Client: The site on this target, the signal recognition particle 19 kDa protein from Thermoprotei, is mostly loops crowded with arginine and lysine, with prolines and aromatic rings among them. How does a minibinder fit a surface that is both positively charged and partly greasy?

The target sequence: MAKRIIVWPEYFDSTLPRRYGRRVPKELAIPLPSAEDIVSACTSLGLTCEEVKDKKYPRTWYRSRGCIVIEVEEDNAKKSDIVKAIARELSSRKSKDLLI

The starting binder, 94 residues long: QNSSISIRIIQTYQQYRINESIAMIFGDEYEELEDREEEVKRRIRRAGGRGSREDREELEEVEERLEWNENMQDLLDEAMWLLMYLLERLLRLQ

The two are predicted to dock like this:
């Protein structure tokens, strides 16, 4: 029932085109997100997340920004839904910072 | 032997580049599908209610294609990662 998904910071990076791995629209993306940003957002959503620092996203291997392994305890969760939820959390933090 | 390792390096790099090219094509296609999804959603909103049956069926088809596309990109990224890992190990043997 449990499964593990891999999420790369490049999924959320507004500086990358889709062909280089961005998985969300630019309005849901932020520039140069860190794995720490993603772990923090993931934790806020109640997900079990672990940062893996020494991994390189293949389409941007020269960046070396790690990845995040997310354990999903429910079999009905789609990776794309989790990715979009994380993106919304990351984007809301940026909007909140601008209002403060 | 060195010549065998060199052939494996070339083959591994070539396979990596093929997967990279295909993944980029899927990434570009995903953006096109998202544009189409938003267009269909706009038509449904303008129609009010649940929209026409034709628009709802088109939306379902686009969403299925998006899901398939994401799965293919995941597989290609995993393959590329493994090929790069193998390439690094082969280069150390040289």

Consultant: The binder faces the site with two helices, and edits along them let us compare chemistries. All structures and binding effects here are computed estimates, with no experimental test behind them.

Client: What happens with W81Y and M84N, both in helix 2?

Consultant: Predicted binding is much weaker. Binder Trp81 rests against target Lys55 and Pro58, whereas tyrosine hydrogen-bonds to Lys55 and leaves the proline. Neither methionine nor asparagine at binder position 84 has a steady partner here. Helix 1 also rearranges its contacts, losing hydrogen bonds from Tyr16 and Ala23. The two edits cannot be judged separately, and both are dropped.

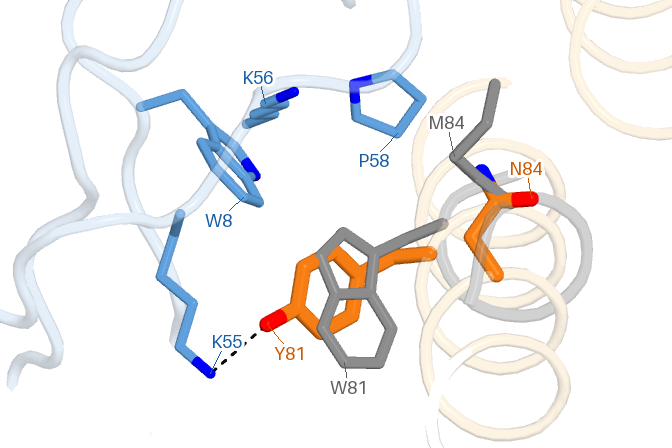
The W81Y and M84N design near target Lys55 and Pro58, with old side chains in gray, new ones in orange and target residues in blue. In every panel, a dashed line is a polar contact in that particular model; the discussion ignores those that don't recur across predictions.

Client: And D77N, in the same helix?

Consultant: Predicted affinity falls sharply. Binder Asp77 forms salt bridges with target Arg23 and Arg59 and a hydrogen bond with Tyr57. Asparagine loses all of these and only touches target Pro58. It is nearly the same size but neutral, which suggests that the charge matters. Aspartate stays.

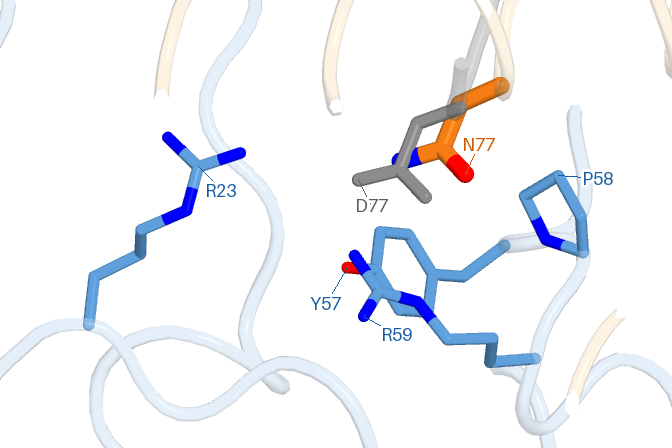
D77N among target Arg23, Tyr57, Pro58 and Arg59.

Client: How about E31K in helix 1 with M80R in helix 2?

Consultant: This design underperforms badly in silico and is set aside. Binder Lys31 touches target Arg18 as the glutamate does. Binder Arg80 keeps methionine's contact with target Pro58 and Arg59, but brings its positive charge close to that arginine. Repulsion is a plausible cause, though both edits make the binder more positive and either could contribute.

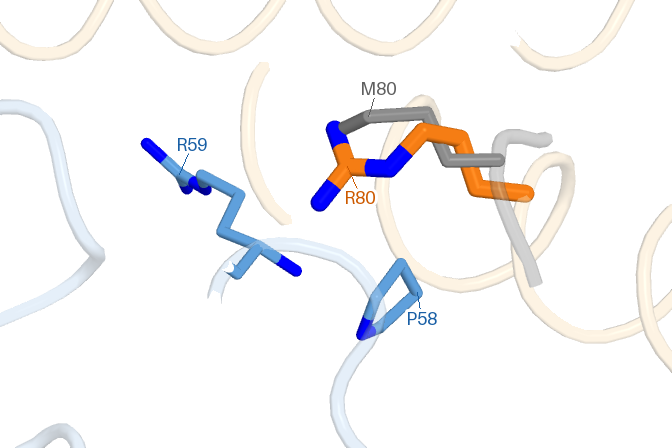
M80R beside target Pro58 and Arg59.

Client: What do A23W in helix 1 and Q73E in helix 2 do?

Consultant: Together they are expected to hurt a great deal, so neither is kept. Binder Glu73 replaces a hydrogen bond to target Arg59 with salt bridges to Arg18, Arg23 and Arg59. However, binder Trp23, lying against target Arg19 and Arg59, lacks alanine's backbone hydrogen bond to Arg59, and binder Tyr16 and Met24 lose their contacts. The bulky ring may displace helix 1 enough to outweigh the new charge pairs.

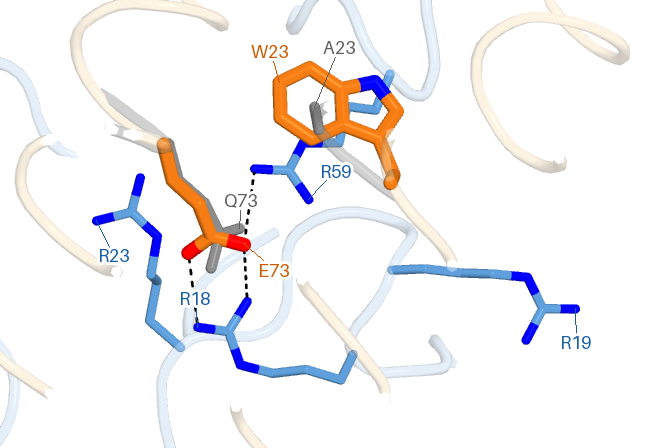
Q73E and A23W with target Arg18, Arg19, Arg23 and Arg59.

Client: And A23N with D77Y?

Consultant: Predicted binding is far weaker, and the parent sequence stands. The modeled binder has no reliable placement, so its new contacts cannot be read. Removing the charge of binder Asp77 probably contributes, as in D77N, but replacing its small Ala23 beside target Arg59 may also cost something.

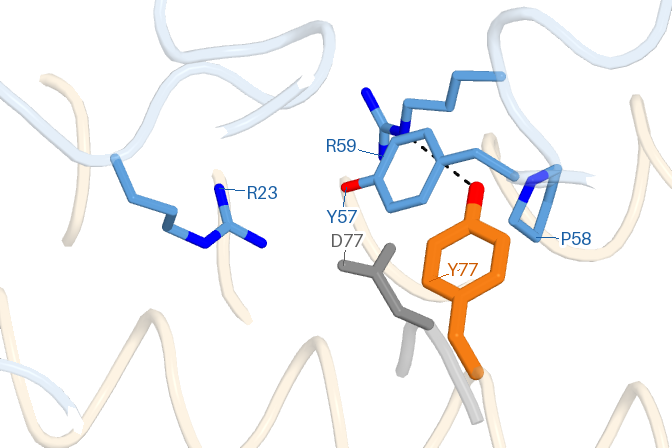
D77Y with target Arg23, Tyr57, Pro58 and Arg59.

Client: What about Y30L in helix 1 and E67Y in helix 2?

Consultant: The pair outperforms the parent sequence in silico, and both edits carry forward. Binder Tyr30 touches target Arg18, while leucine reaches both Arg18 and Arg23, and binder Gln73 also settles against Arg23. Leucine may suit the nonpolar stems of these arginines. Binder Tyr67 gives up glutamate's salt bridge to target Lys78 and finds no lasting partner. The contacts point toward Leu30, but nothing isolates its effect.

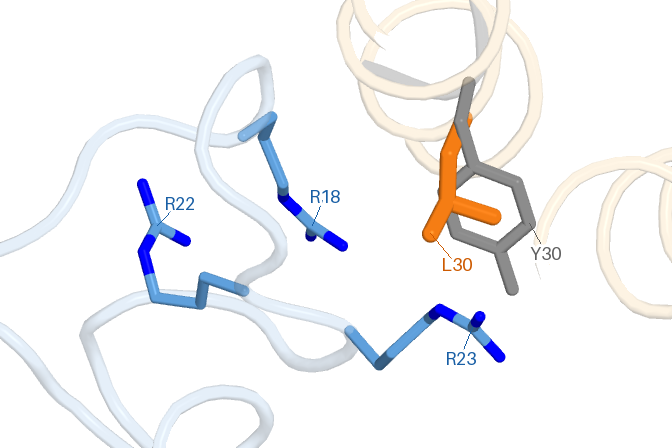
Y30L beside target Arg18, Arg22 and Arg23.

Client: On that new parent sequence, what does E20F in helix 1 do?

Consultant: Predicted affinity rises. Binder Glu20 has no consistent contact, whereas phenylalanine lies against target Tyr20 and Arg59. An aromatic ring can cover both another ring and an arginine's flat face, which probably explains the gain. Binder Trp81 also picks up target Trp61, although binder Met24 leaves target Tyr20 and binder Asp74 loses a hydrogen bond to target Tyr11. E20F joins the parent sequence.

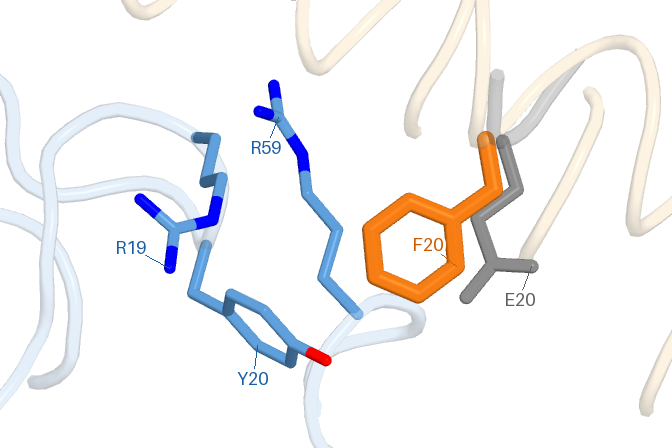
E20F near target Arg19, Tyr20 and Arg59.

Client: What if W81Y is now made alone?

Consultant: Predicted binding is about the same, so tryptophan stays. Both rings contact target Trp8, Pro58 and Trp61, and tyrosine trades a hydrogen bond to the target's Lys56 backbone for one to Lys55. This casts suspicion on M84N in the earlier pair, especially as binder Met84 now touches target Trp61, but the parent sequence differs between the two comparisons.

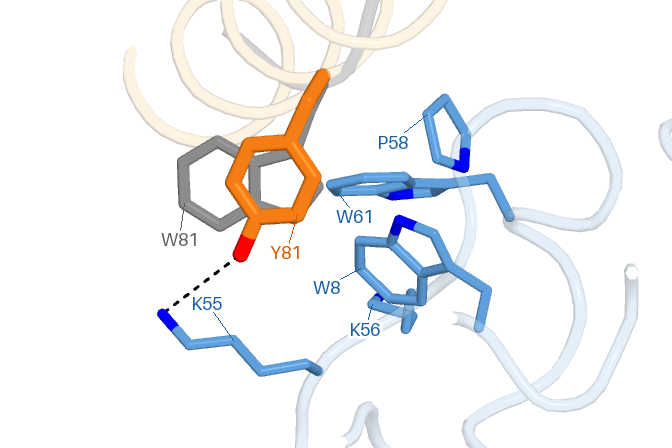
W81Y among target Trp8, Lys55, Lys56, Pro58 and Trp61.

Client: How do M24A and E34Q fare, both in helix 1?

Consultant: Predicted affinity hardly moves, and neither is adopted. Binder Ala24 still touches target Arg19. Binder Gln34 exchanges the salt bridge to target Arg18 for hydrogen bonds to that residue and the Arg23 backbone. Meanwhile binder Glu31 takes up a salt bridge with Arg18, so a neighboring acid may be compensating.

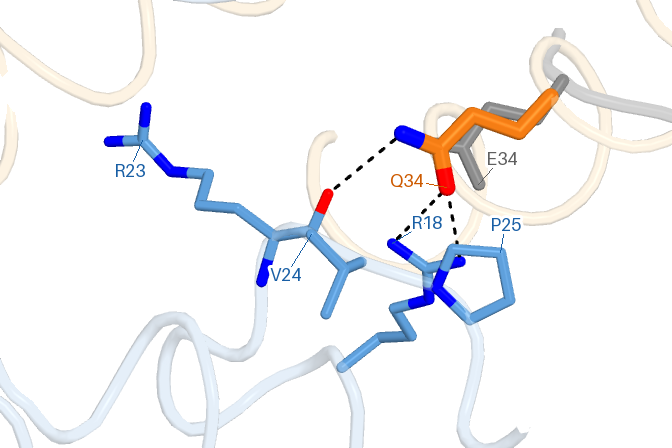
E34Q near target Arg18, Arg23, Val24 and Pro25.

Client: And E70Y with W81I, along helix 2?

Consultant: They are expected to reduce affinity greatly and are discarded. Binder Glu70 lies against target Lys79 and Ser80, hydrogen-bonding to the serine's backbone; tyrosine bonds to target Arg18 and Arg23 instead. Binder Ile81 keeps target Trp8 and Pro58 but loses Lys55, Lys56 and Trp61. The binder shifts, and its Phe20 loses both partners. Either the smaller residue at 81 or the redirected one at 70 could drive that movement.

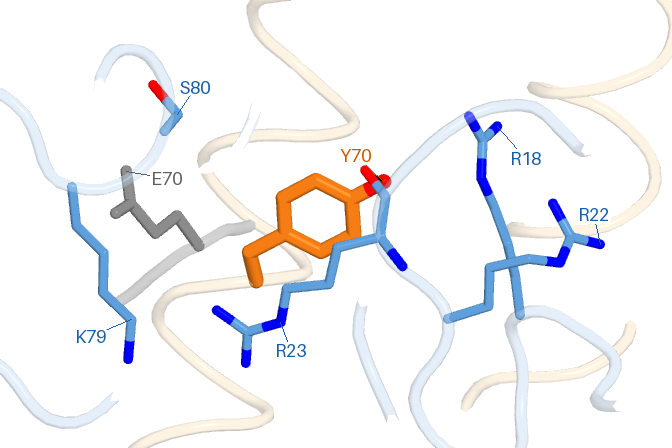
E70Y with target Arg18, Arg23, Lys79 and Ser80.

Client: What does D77E do?

Consultant: Predicted affinity falls steeply, so aspartate remains. Despite having the same charge, binder Glu77 holds none of the links to target Arg23, Tyr57 and Arg59. The binder moves, and its Tyr16 and Phe20 lose their contacts too. One extra methylene appears to be too much: this position seems to need a short reach as well as a negative charge.

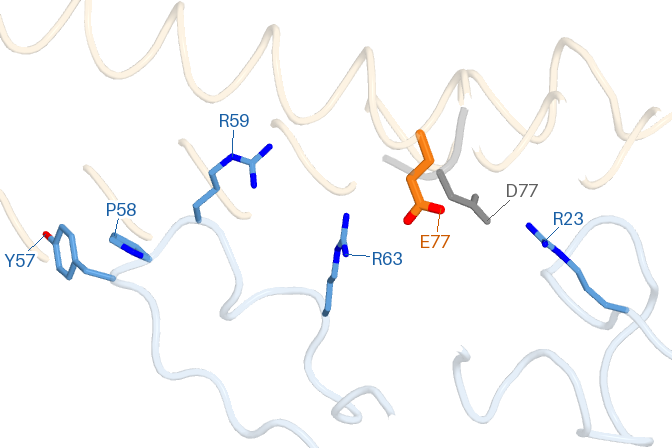
D77E with target Arg23, Tyr57, Pro58 and Arg59.

Client: And F20L, back in helix 1?

Consultant: It performs about level with the parent sequence in silico, and phenylalanine is retained. Binder Leu20 keeps target Arg59 but loses target Tyr20, which binder Met24 now covers. The benefit at this position may therefore come from hydrophobic contact in general, with no strict need for a ring.

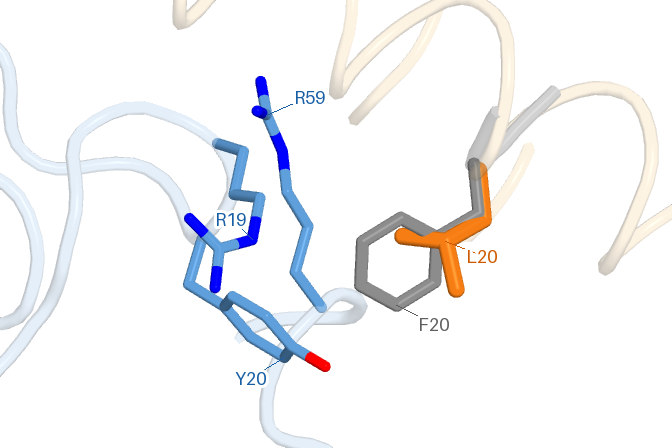
F20L near target Arg19, Tyr20 and Arg59.

Client: What about M24W and E70W, one on each helix?

Consultant: They leave predicted binding essentially unchanged and are not carried forward. Binder Trp24 touches target Arg19, as methionine does. Binder Trp70 loses the hydrogen bond to target Ser80 but spreads across Arg23, Lys79, Ser80 and Val83. Elsewhere, binder Glu31 gains a salt bridge and binder Ala23 loses its hydrogen bond, so gains and losses may cancel.

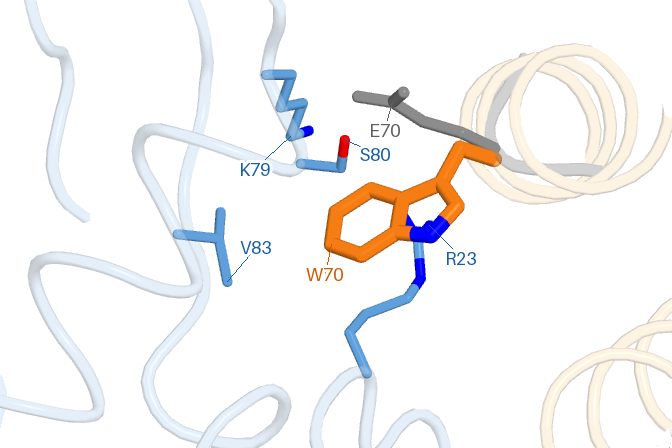
E70W beside target Arg23, Lys79, Ser80 and Val83.

Client: And G27A in helix 1 with E70S?

Consultant: These are expected neither to help nor to hurt, so the parent sequence stays. Binder Ala27 makes fuller contact with target Arg18 and Arg19 than glycine does, while binder Ser70 gives up glutamate's hold and only grazes target Arg23 and Lys79. New salt bridges, from binder Asp28 to target Arg19 and binder Glu37 to target Lys84, may offset that loss.

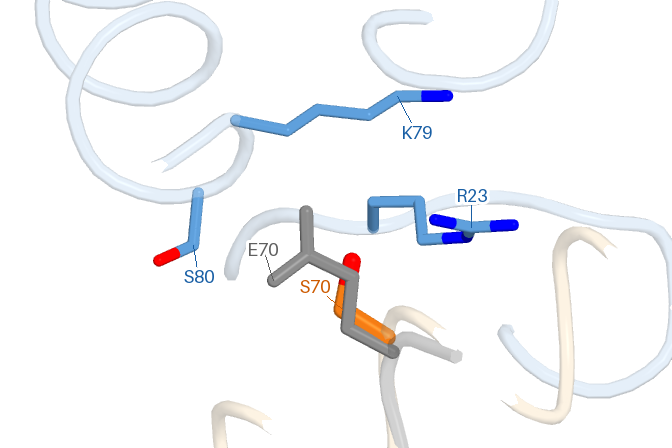
E70S near target Arg23, Lys79 and Ser80.

Client: How does a design with L30M and Q73A compare?

Consultant: It underperforms by a wide margin in silico and is dropped. In the parent sequence, Leu30 and Gln73 both lean on target Arg23, with the leucine also against target Arg18 and the glutamine hydrogen-bonded to target Arg59. Methionine and alanine make only glancing contacts, and binder Ala23 and Glu70 lose hydrogen bonds. Poorer support around the arginines is a likely cause, though each edit's share is unknown.

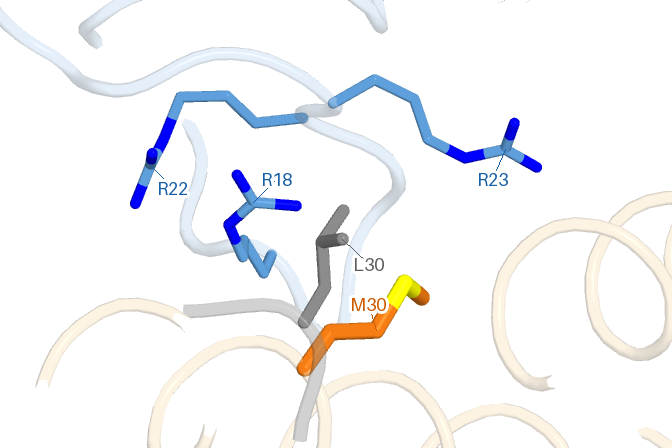
L30M near target Arg18, Arg22 and Arg23.

Client: What happens with D77L and E88I in helix 2?

Consultant: Predicted binding is much weaker, and neither edit is kept. The binder sits in a different orientation, with its Leu77 touching target Tyr62 in place of aspartate's polar network. Binder Ile88 still meets target Trp61 but loses glutamate's hydrogen bond to it and the salt bridge to target Lys56. The other edits at 77 suggest that losing aspartate could be enough, leaving the cost of E88I uncertain.

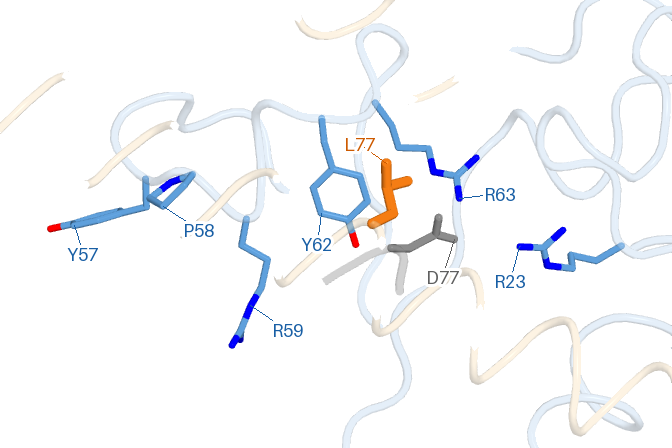
D77L with target Arg23, Tyr57, Arg59 and Tyr62.

Client: Which design comes out best overall?

Consultant: The one carrying E20F, Y30L and E67Y. Its predicted binding is much stronger than that of the starting binder, and its interface is modeled with confidence.

Its sequence: QNSSISIRIIQTYQQYRINFSIAMIFGDELEELEDREEEVKRRIRRAGGRGSREDREELEEVEERLYWNENMQDLLDEAMWLLMYLLERLLRLQ

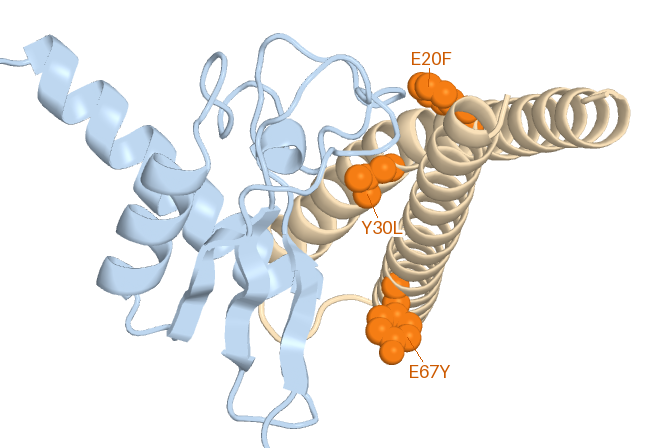
The final complex, with the target in pale blue, the binder in pale orange and the E20F, Y30L and E67Y side chains as orange spheres.

Client: So what does this target want from a binder?

Consultant: Above all, the predictions favor aspartate at binder position 77, joining target Arg23, Tyr57 and Arg59. Binder Glu34, Asp74 and Glu88 add salt bridges, while Tyr16, Gln73 and the Ala23 backbone supply hydrogen bonds.

Around that polar center they favor hydrophobic binder residues: phenylalanine or leucine at 20, probably leucine at 30 and methionine at 80, and tryptophan or tyrosine at 81 against target Trp8, Pro58 and Trp61. Binder positions 24 and 70 accept both small and large side chains in some pairings.

The predictions argue against neutralizing or lengthening Asp77. Less certainly, because the evidence comes from paired edits, they also disfavor positive charge near the target's arginines, bulk at binder position 23, and losing the binder's Gln73, Met84 or aromatic ring at 81.